Side chains at the interface of a nanobody and fatty acid-binding protein 12

The target is fatty acid-binding protein 12 from Thoracicalcarea, or possibly one domain of it.

Target sequence: MTIPGVYRHESSENLDAFFSAVGVPWVPRKIMCNSHPCVEVTDEGEDSFRIKTVTMLKTLDRKFKLGEKFEDSLMSGDKTENVIRREGDSLIQEQDSVKGKIVITRAFTEAGMDMTLEHKDSGVKATRHFRRRTTA

Starting nanobody, numbered sequentially along the chain: QVQLQESGGGLVQPGGSLRLSCAASGSTLINYFLGWYRQDPGKGRELVALINPRGSSDYAGSVKGRFTISRDNAKNTVYLEMSSLKPEDTAVYYCNAVLFKNFYKYEQFWGQGTQVTVSS

Modelled complex:
């Protein structure tokens, strides 16, 4: 049971370039790059998960079923169409919007979660590294 | 129209402390995201610290543990407490206030800047 848990952001690589490629304006981009989000992943049963992300700008709370399309939005408000699949201890999200295709890979381990973000149209990739919070 | 005025900059020795203040006029800051940015000669402006309307804060890695941002909405003021200052902290420090009208649009205002110099 590696995927469910609470994860605290520790570090990122290339995140400013990724957000720039997606079209995030300068001030919101700086705010997002310098925040340390907390991510809570809950197994909802029946191939369903909940991912709650607490940031300085907004709390994002998503429920989804693996393999089923769902609608969401970027921080800019542009609508997105999403499908998430599971491959072992990874959740792979394919997200489509007017900003292009973004692939988000969340790889879970006992120590934490490594998130890879790829903007397909530009080829720009970023990573975000989270440590698993020990349960009290 | 919001006007921001920084104060508290100056010359300080390494290891020293300073408190920057940024007072606003023209509107209350209660719903604003507030931040401190700094700029070295020949570099772009970089974010140092942020505080949201609810009081949650975040910091650039290079200043975490040494700097503290805070807000006093009653005084319409945001602060940056700087300690354990290093020569690398030498920069012009700018106050920034951002009002998000919705998650897609924002207005922002900047102060004129205050010089911080850390030199022995």
């Amino acid at each position: 049971m590696t995927i469910p848990g609470v994860y605290r952001h520790e570090s990122s690589e290339n995140l400013d370039a990724f957000f720039s490629a997606v079209g995030v304006p300068w001030v919101p981009r700086k705010i997002m790059c310098n925040s340390h989000p907390c991510v809570e992943v809950t197994d909802e049963g029946e191939d369903s998960f909940r991912i709650k992300t607490v940031t300085m700008l907004k709390t994002l709370d998503r429920k989804f079923k693996l393999g089923e399309k769902f609608e969401d939005s970027l921080m800019s408000g542009d609508k997105t169409e999403n499908v998430i699949r599971r491959e072992g201890d990874s959740l792979i999200q394919e997200q489509d919007s007017v900003k292009g295709k973004i692939v988000i890979t969340r790889a879970f381990t006992e120590a934490g979660m490594d998130m890879t973000l790829e903007h397909k149209d530009s080829g720009v990739k970023a990573t975000r590294h989270f440590r698993r919070r020990t349960t009290a | 129209q919001v006007q921001l005025q920084e104060s508290g900059g100056g010359l300080v020795q390494p290891g020293g402390s300073l408190r920057l203040s940024c007072a606003a006029s023209g509107s209350t800051l209660i719903n604003y995201f507030l931040g401190w940015y700094r700029q070295d000669p020949g570099k772009g402006r970089e974010l140092v610290a942020l505080i949201n309307p609810r009081g949650s804060s975040d910091y650039a890695g290079s200043v975490k543990g040494r700097f503290t941002i805070s807000r006093d909405n009653a005084k319409n003021t945001v602060y940056l407490e700087m300690s354990s200052l290093k020569p690398e902290d030498t920069a012009v420090y700018y106050c920034n206030a951002v009002l998000f009208k919705n998650f897609y649009k924002y207005e922002q205002f900047w102060g004129q800047g205050t010089q911080v110099t850390v030199s022995s």

Nothing here was measured in a laboratory; all structures and effects on binding are computed predictions.

In terms of predicted binding, the first round, with serine in place of the binder's Asp58 and glutamine in place of Tyr106, improves on the starting design. In CDR2, the aspartate hydrogen-bonded to the target's His36; the shorter serine bonds to the backbone of Asn34 instead, staying against Met56. In CDR3, the tyrosine covered the target's Pro25, Val27 and Pro28. Glutamine keeps only Pro28, while the binder's Gln108 and Trp110 settle onto Val27. Either substitution could be responsible, and both enter the working design.

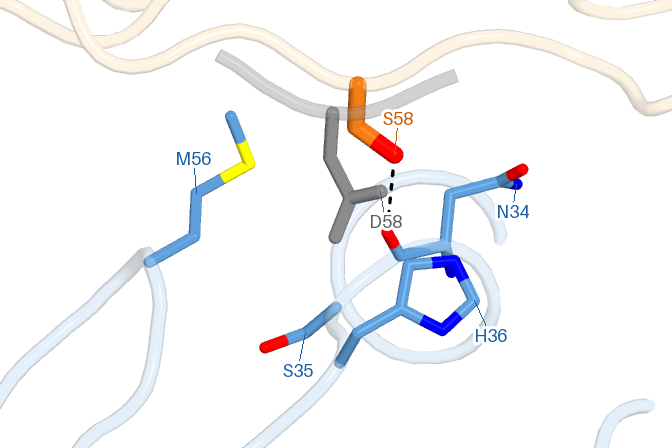
Serine (new side chain, orange) in place of Asp58 (old, gray), with the target's Asn34, Ser35, His36 and Met56 in blue. These views use one predicted model apiece and draw its polar contacts as dashes; some don't hold up in repeat predictions, and the text doesn't count them.

Let's talk about asparagine in place of Phe33, in CDR1, and threonine in place of Asn52, in CDR2. The pair is predicted to hurt binding. The phenylalanine lay against the target's greasy Ile31, Met56 and Leu57, whereas the small, polar asparagine only grazes Leu57. Threonine touches Met56 but lacks the hydrogen bond Asn52 made to its backbone. Both losses plausibly matter, and neither substitution is kept.

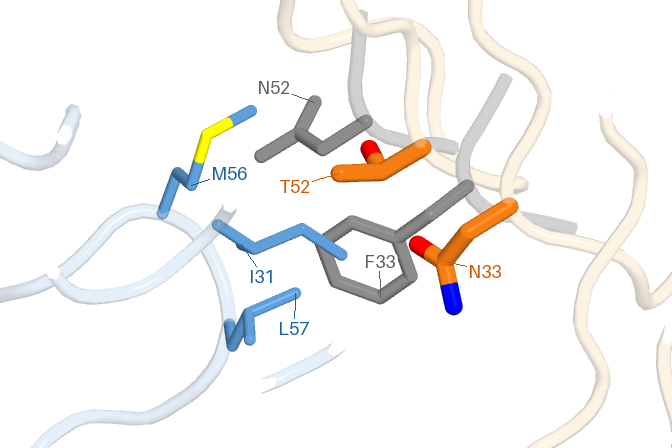
Asparagine in place of Phe33 and threonine in place of Asn52, near the target's Ile31, Met56 and Leu57.

With isoleucine in place of Leu50 and methionine in place of Phe103, predicted binding goes up. Isoleucine, in CDR2, meets the target's Ile31 and Met56 just as leucine did. The visible difference is in CDR3, where phenylalanine rested on the target's Ser76 and the flexible methionine reaches Pro28, Met32, Leu57 and Met75. That nonpolar company is a likely source of the gain, though the substitutions are not tested apart. Both are carried forward.

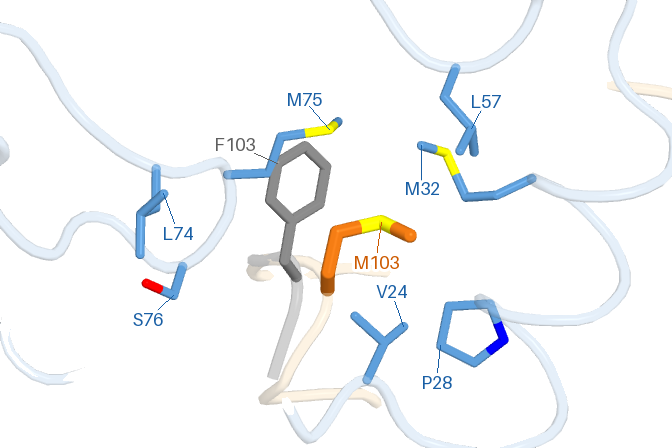
Methionine in place of Phe103, with target residues including Pro28, Met32, Leu57, Met75 and Ser76.

For binding, serine in place of the binder's Thr28 with phenylalanine in place of Tyr104 is computed to be neither a gain nor a loss. Position 28, in CDR1, has no lasting contact with the target either way. Without its hydroxyl, the ring at 104 trades the target's Pro25 for Val22 and stays against Gly23, Val24, Ser76 and Lys99. This looks like an even exchange, and the working design stands.

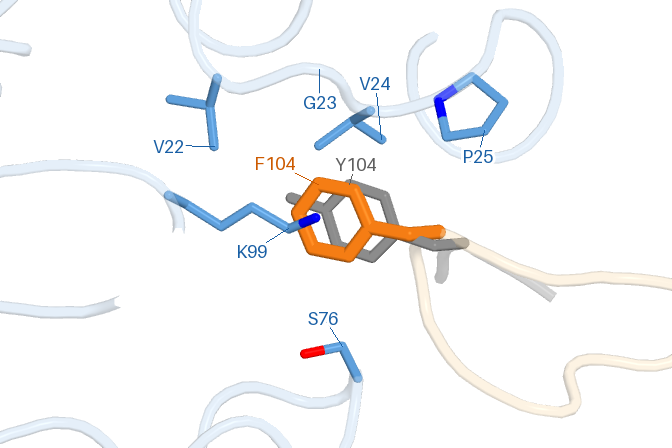
Phenylalanine in place of Tyr104, beside the target's Val22 to Pro25, Ser76 and Lys99.

Now take methionine in place of the binder's Ser56, again with phenylalanine in place of Tyr104. The pair leaves predicted binding about where it was. The ring makes the same exchange as before, and the new methionine in CDR2 leans on the target's Met56, which serine only brushed. Added contact need not bring added benefit, and neither substitution is adopted.

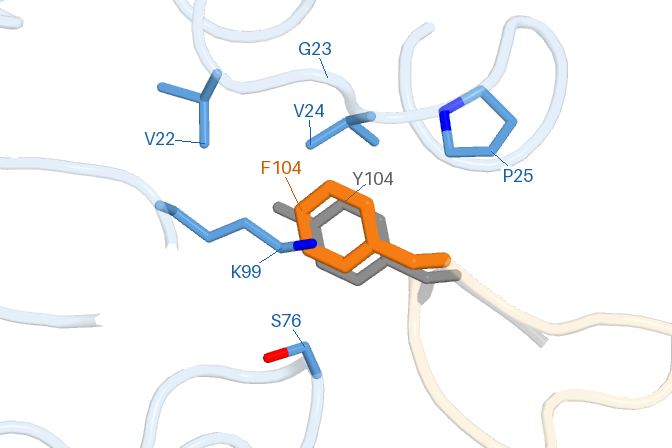
Phenylalanine in place of Tyr104 in this variant, with the target's Val22 to Pro25, Ser76 and Lys99.

What happens with aspartate in place of the binder's Ser56 and leucine in place of Asn102 is that predicted binding rises. Aspartate, like serine, hardly meets the target's Met56. In CDR3, Asn102 hydrogen-bonded to the backbone of the target's Ser76, while leucine finds no regular partner, so these contacts do not explain the gain. The loop does seem to resettle: Tyr104 picks up the target's Pro28 and Met75, Phe100 leaves Pro28 and Ile31, and Met103 leaves Met32. Both substitutions join the working design.

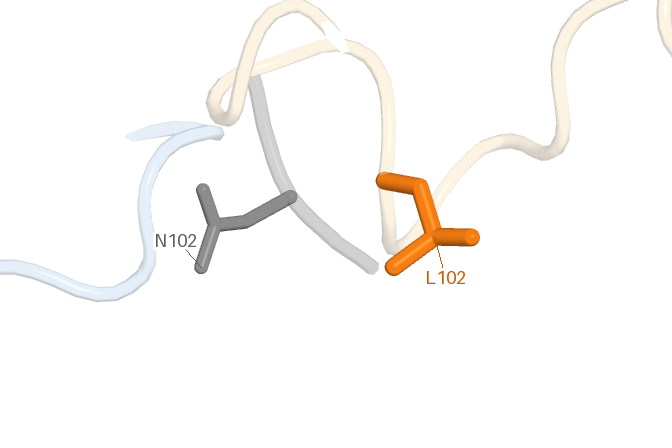
Leucine in place of Asn102, with the old binder laid onto the new pose and no target residue near enough to draw.

In binding terms, aspartate in place of both the binder's Ser57 and its Asn96 is a large predicted step backward. Before and after, position 57 in CDR2 merely skims the target's Met56, and position 96 in CDR3 skims Val27. Nearby, the binder's Met103 and Tyr104 lose Pro28 as Phe100 regains it. Negative charges beside nonpolar surface may be costly to shield from water, but the direct contacts offer little explanation. The pair is dropped.

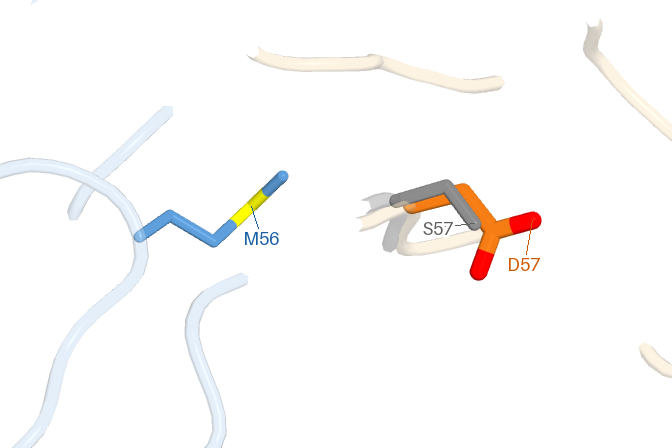
Aspartate in place of the binder's Ser57, next to the target's Met56.

Consider asparagine in place of Phe33 with phenylalanine in place of Met103. This is expected to hurt binding badly. Asparagine again all but lets go of the target's Leu57. At 103, the rigid ring touches Leu57 and Met75 but misses Pro28, which methionine reached, and the binder's Tyr104 also slips off Pro28. The result fits the earlier rounds at both positions without apportioning blame, and the working design is unchanged.

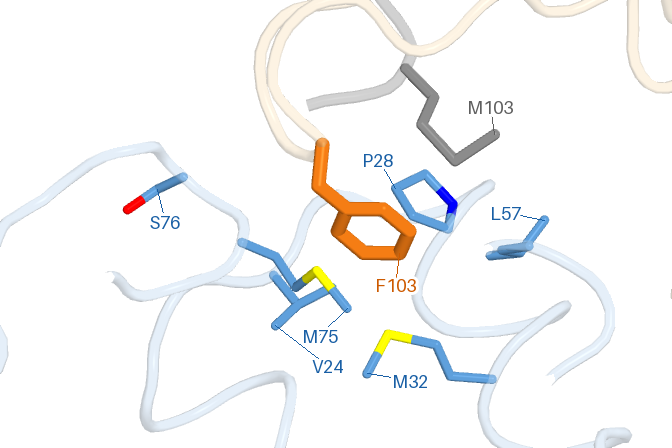
Phenylalanine in place of Met103, with the old binder laid onto the new pose, near the target's Pro28, Met32, Leu57 and Met75.

With tyrosine in place of Ile50 and arginine in place of the binder's Ser58, modelled binding falls sharply. Tyrosine touches the same target residues as isoleucine, Ile31 and Met56. Arginine stays against Met56 but gives up serine's hydrogen bond to the Asn34 backbone. Losing that bond, or crowding CDR2 with bulky side chains, could account for the fall. Both are set aside.

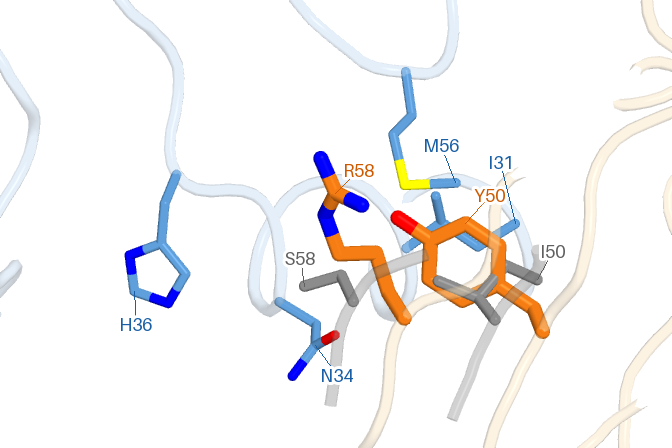
Arginine in place of Ser58 and tyrosine in place of Ile50, with the target's Ile31, Asn34, His36 and Met56.

As far as predicted binding goes, isoleucine in place of Phe33 with methionine in place of Ile50 is a major setback. Position 33 switches from the target's Leu57 to Ile31, while methionine keeps Ile31 and Met56 and adds Asn34. Both newcomers are hydrophobic, which suggests that shape and reach matter here as well as greasiness. Neither is retained.

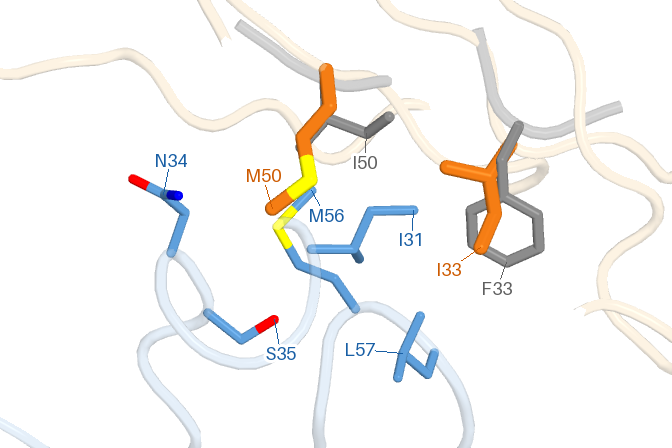
Methionine in place of Ile50 and isoleucine in place of Phe33, with target residues including Ile31, Asn34, Met56 and Leu57.

Let's talk about phenylalanine in place of Tyr104, this time alone. It is predicted to help binding. The tyrosine touched the target's Val24, Pro25, Pro28, Met75 and Ser76; phenylalanine releases the first two and gains Met32. Why did this bring no benefit in the fourth and fifth rounds? Other substitutions accompanied it then, and the ring sat elsewhere. Since the sixth round it has faced Pro28 and Met75, a nonpolar setting that probably suits a ring without a hydroxyl. Phe104 enters the working design.

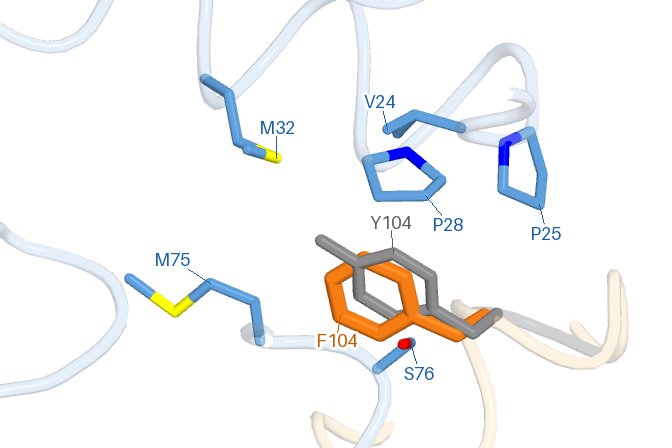
Phenylalanine in place of Tyr104, among the target's Val24, Pro25, Pro28, Met32, Met75 and Ser76.

What happens with threonine in place of both Phe100 and Phe104 is that predicted binding drops steeply. Phe100 lay across the target's Leu57, Lys58 and Met75, but threonine scarcely reaches Leu57. At 104, only the contact with the target's Ser76 survives. Small polar side chains apparently cannot cover the surface these CDR3 rings did, so the rings stay.

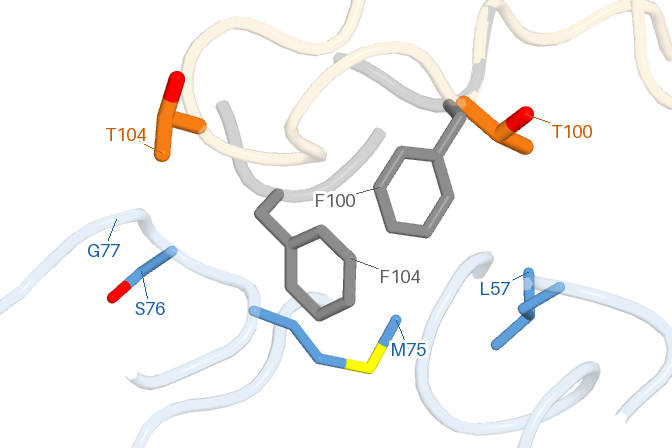
Threonine in place of Phe104 and Phe100, with the old binder laid onto the new pose, near the target's Leu57, Met75, Ser76 and Gly77.

In terms of binding, arginine in place of Phe33 with phenylalanine in place of Asn52 is predicted to be far worse than the working design. The variant cannot be placed reliably on the target, so its contacts are unknown. Chemically, it puts a charge where a ring met the target's Leu57, and removes the amide that bonded to the Met56 backbone. It is discarded.

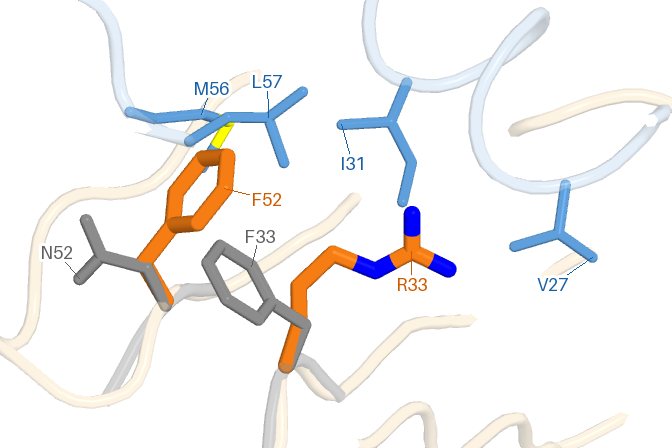
Arginine in place of Phe33 and phenylalanine in place of Asn52, laid onto the earlier design's pose, with the target's Val27, Ile31, Met56 and Leu57.

Take leucine in place of Phe33 with arginine in place of Tyr59, in CDR2. Together they do heavy damage to computed binding. Leucine, like isoleucine before it, meets the target's Ile31 instead of Leu57, and the binder's Phe100 loses Lys58 and Met75. Position 59 still hydrogen-bonds to the target's Asn34, since it does so through its backbone. Suspicion falls on the missing Phe33 ring, though arginine may contribute. Neither goes forward.

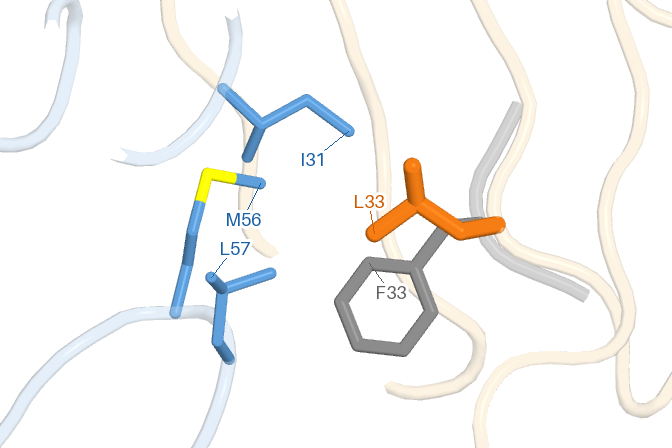
Leucine in place of Phe33, beside the target's Ile31, Met56 and Leu57.

With threonine in place of Asn52 and leucine in place of Phe104, predicted binding goes down a long way. Threonine again forfeits the hydrogen bond to the backbone of the target's Met56. Leucine holds Met75 but leaves Pro28, Met32 and Ser76, as though too small to span them. The binder's Tyr59 also loses its bond to Asn34. The working design remains as it was.

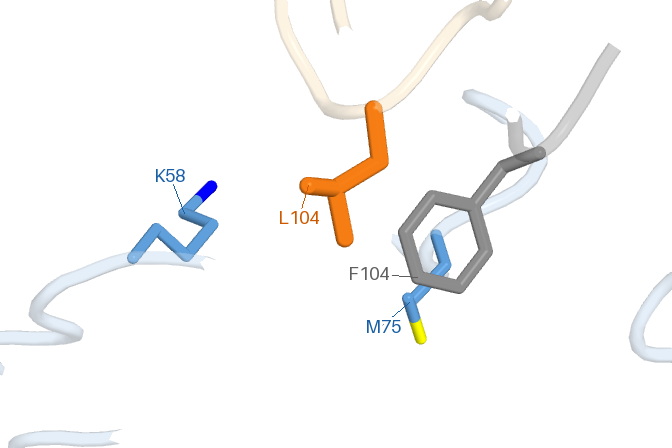
Leucine in place of Phe104, with the old binder laid onto the new pose, near the target's Lys58 and Met75.

For binding, leucine in place of Val98 in CDR3 is a large predicted loss. Valine only brushed the target's Val27, whereas the longer leucine presses on Pro28, and the backbone bond from the binder's Tyr59 to Asn34 disappears. This lone substitution owns the result, perhaps because its extra bulk nudges the binder out of position. Valine is kept.

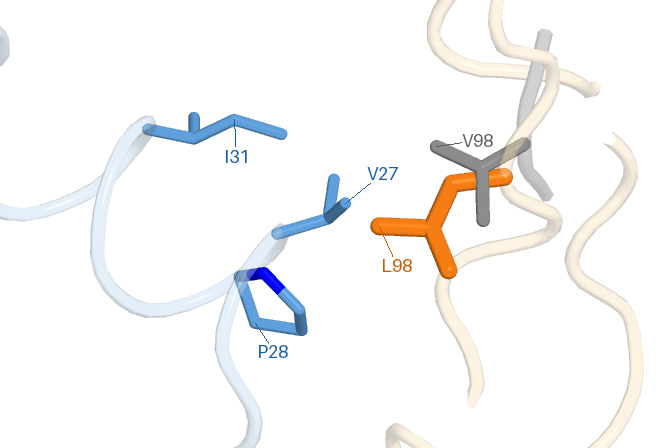
Leucine in place of Val98, beside the target's Val27, Pro28 and Ile31.

Let's talk about lysine in place of Arg54, in CDR2, and arginine in place of Gln106. They are expected to weaken binding greatly. Arg54 had no persistent target contact, while Gln106 rested on the target's Pro25. A long, charged side chain might sit poorly there, but no trustworthy structure of the complex emerges, so the cause is uncertain. Both are rejected.

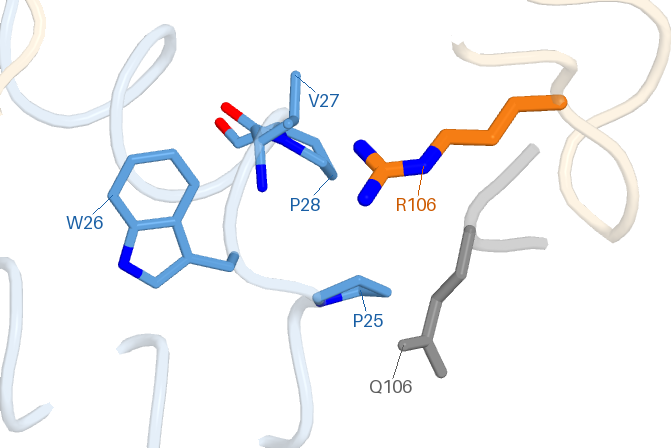
Arginine in place of Gln106, laid onto the earlier design's pose, with the target's Pro25, Trp26, Val27 and Pro28.

The best design overall is the one from the eleventh round, carrying Ile50, Asp56, Ser58, Leu102, Met103, Phe104 and Gln106. It is predicted to bind far better than the start, and its interface is modelled with confidence.

Final sequence: QVQLQESGGGLVQPGGSLRLSCAASGSTLINYFLGWYRQDPGKGRELVAIINPRGDSSYAGSVKGRFTISRDNAKNTVYLEMSSLKPEDTAVYYCNAVLFKLMFKQEQFWGQGTQVTVSS

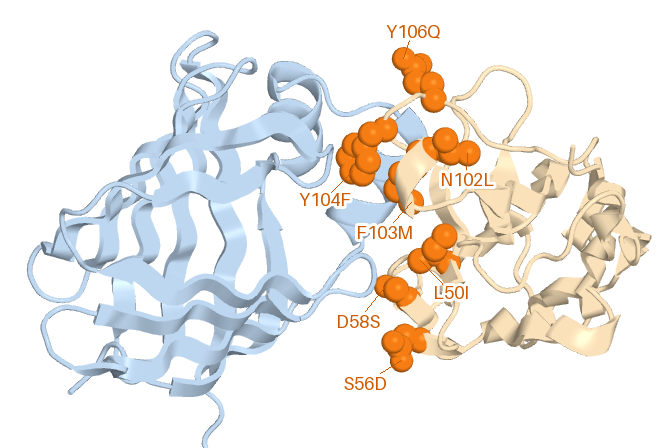
The whole final complex, with the target pale blue, the binder pale orange and the side chains that differ from the start as orange spheres.

The predictions favor a binder that covers this target's nonpolar surface with well-fitted side chains. That means aromatic rings at binder positions 33 and 100 against the target's Leu57, flexible methionine at 103 between Pro28 and Leu57, and phenylalanine at 104 against Pro28, Met32 and Met75. A compact aliphatic residue at 50 meets the target's Ile31 and Met56, and glutamine at 106 rests on Pro25. The framework's Tyr37, Arg45 and Trp110, never varied, pack against the target's Trp26.

The favored polar contacts are short hydrogen bonds: the binder's Asn52 to the backbone of the target's Met56, and its Ser58 and Tyr59 backbone to Asn34. The predictions argue against replacing Phe33 or Asn52, shrinking the rings at 100 and 104, enlarging 50 or 58, and adding charge at 57, 96 or 106, although these warnings all come from paired substitutions. The one warning isolated by a single substitution is against the bulkier leucine at 98, where the predictions favor valine.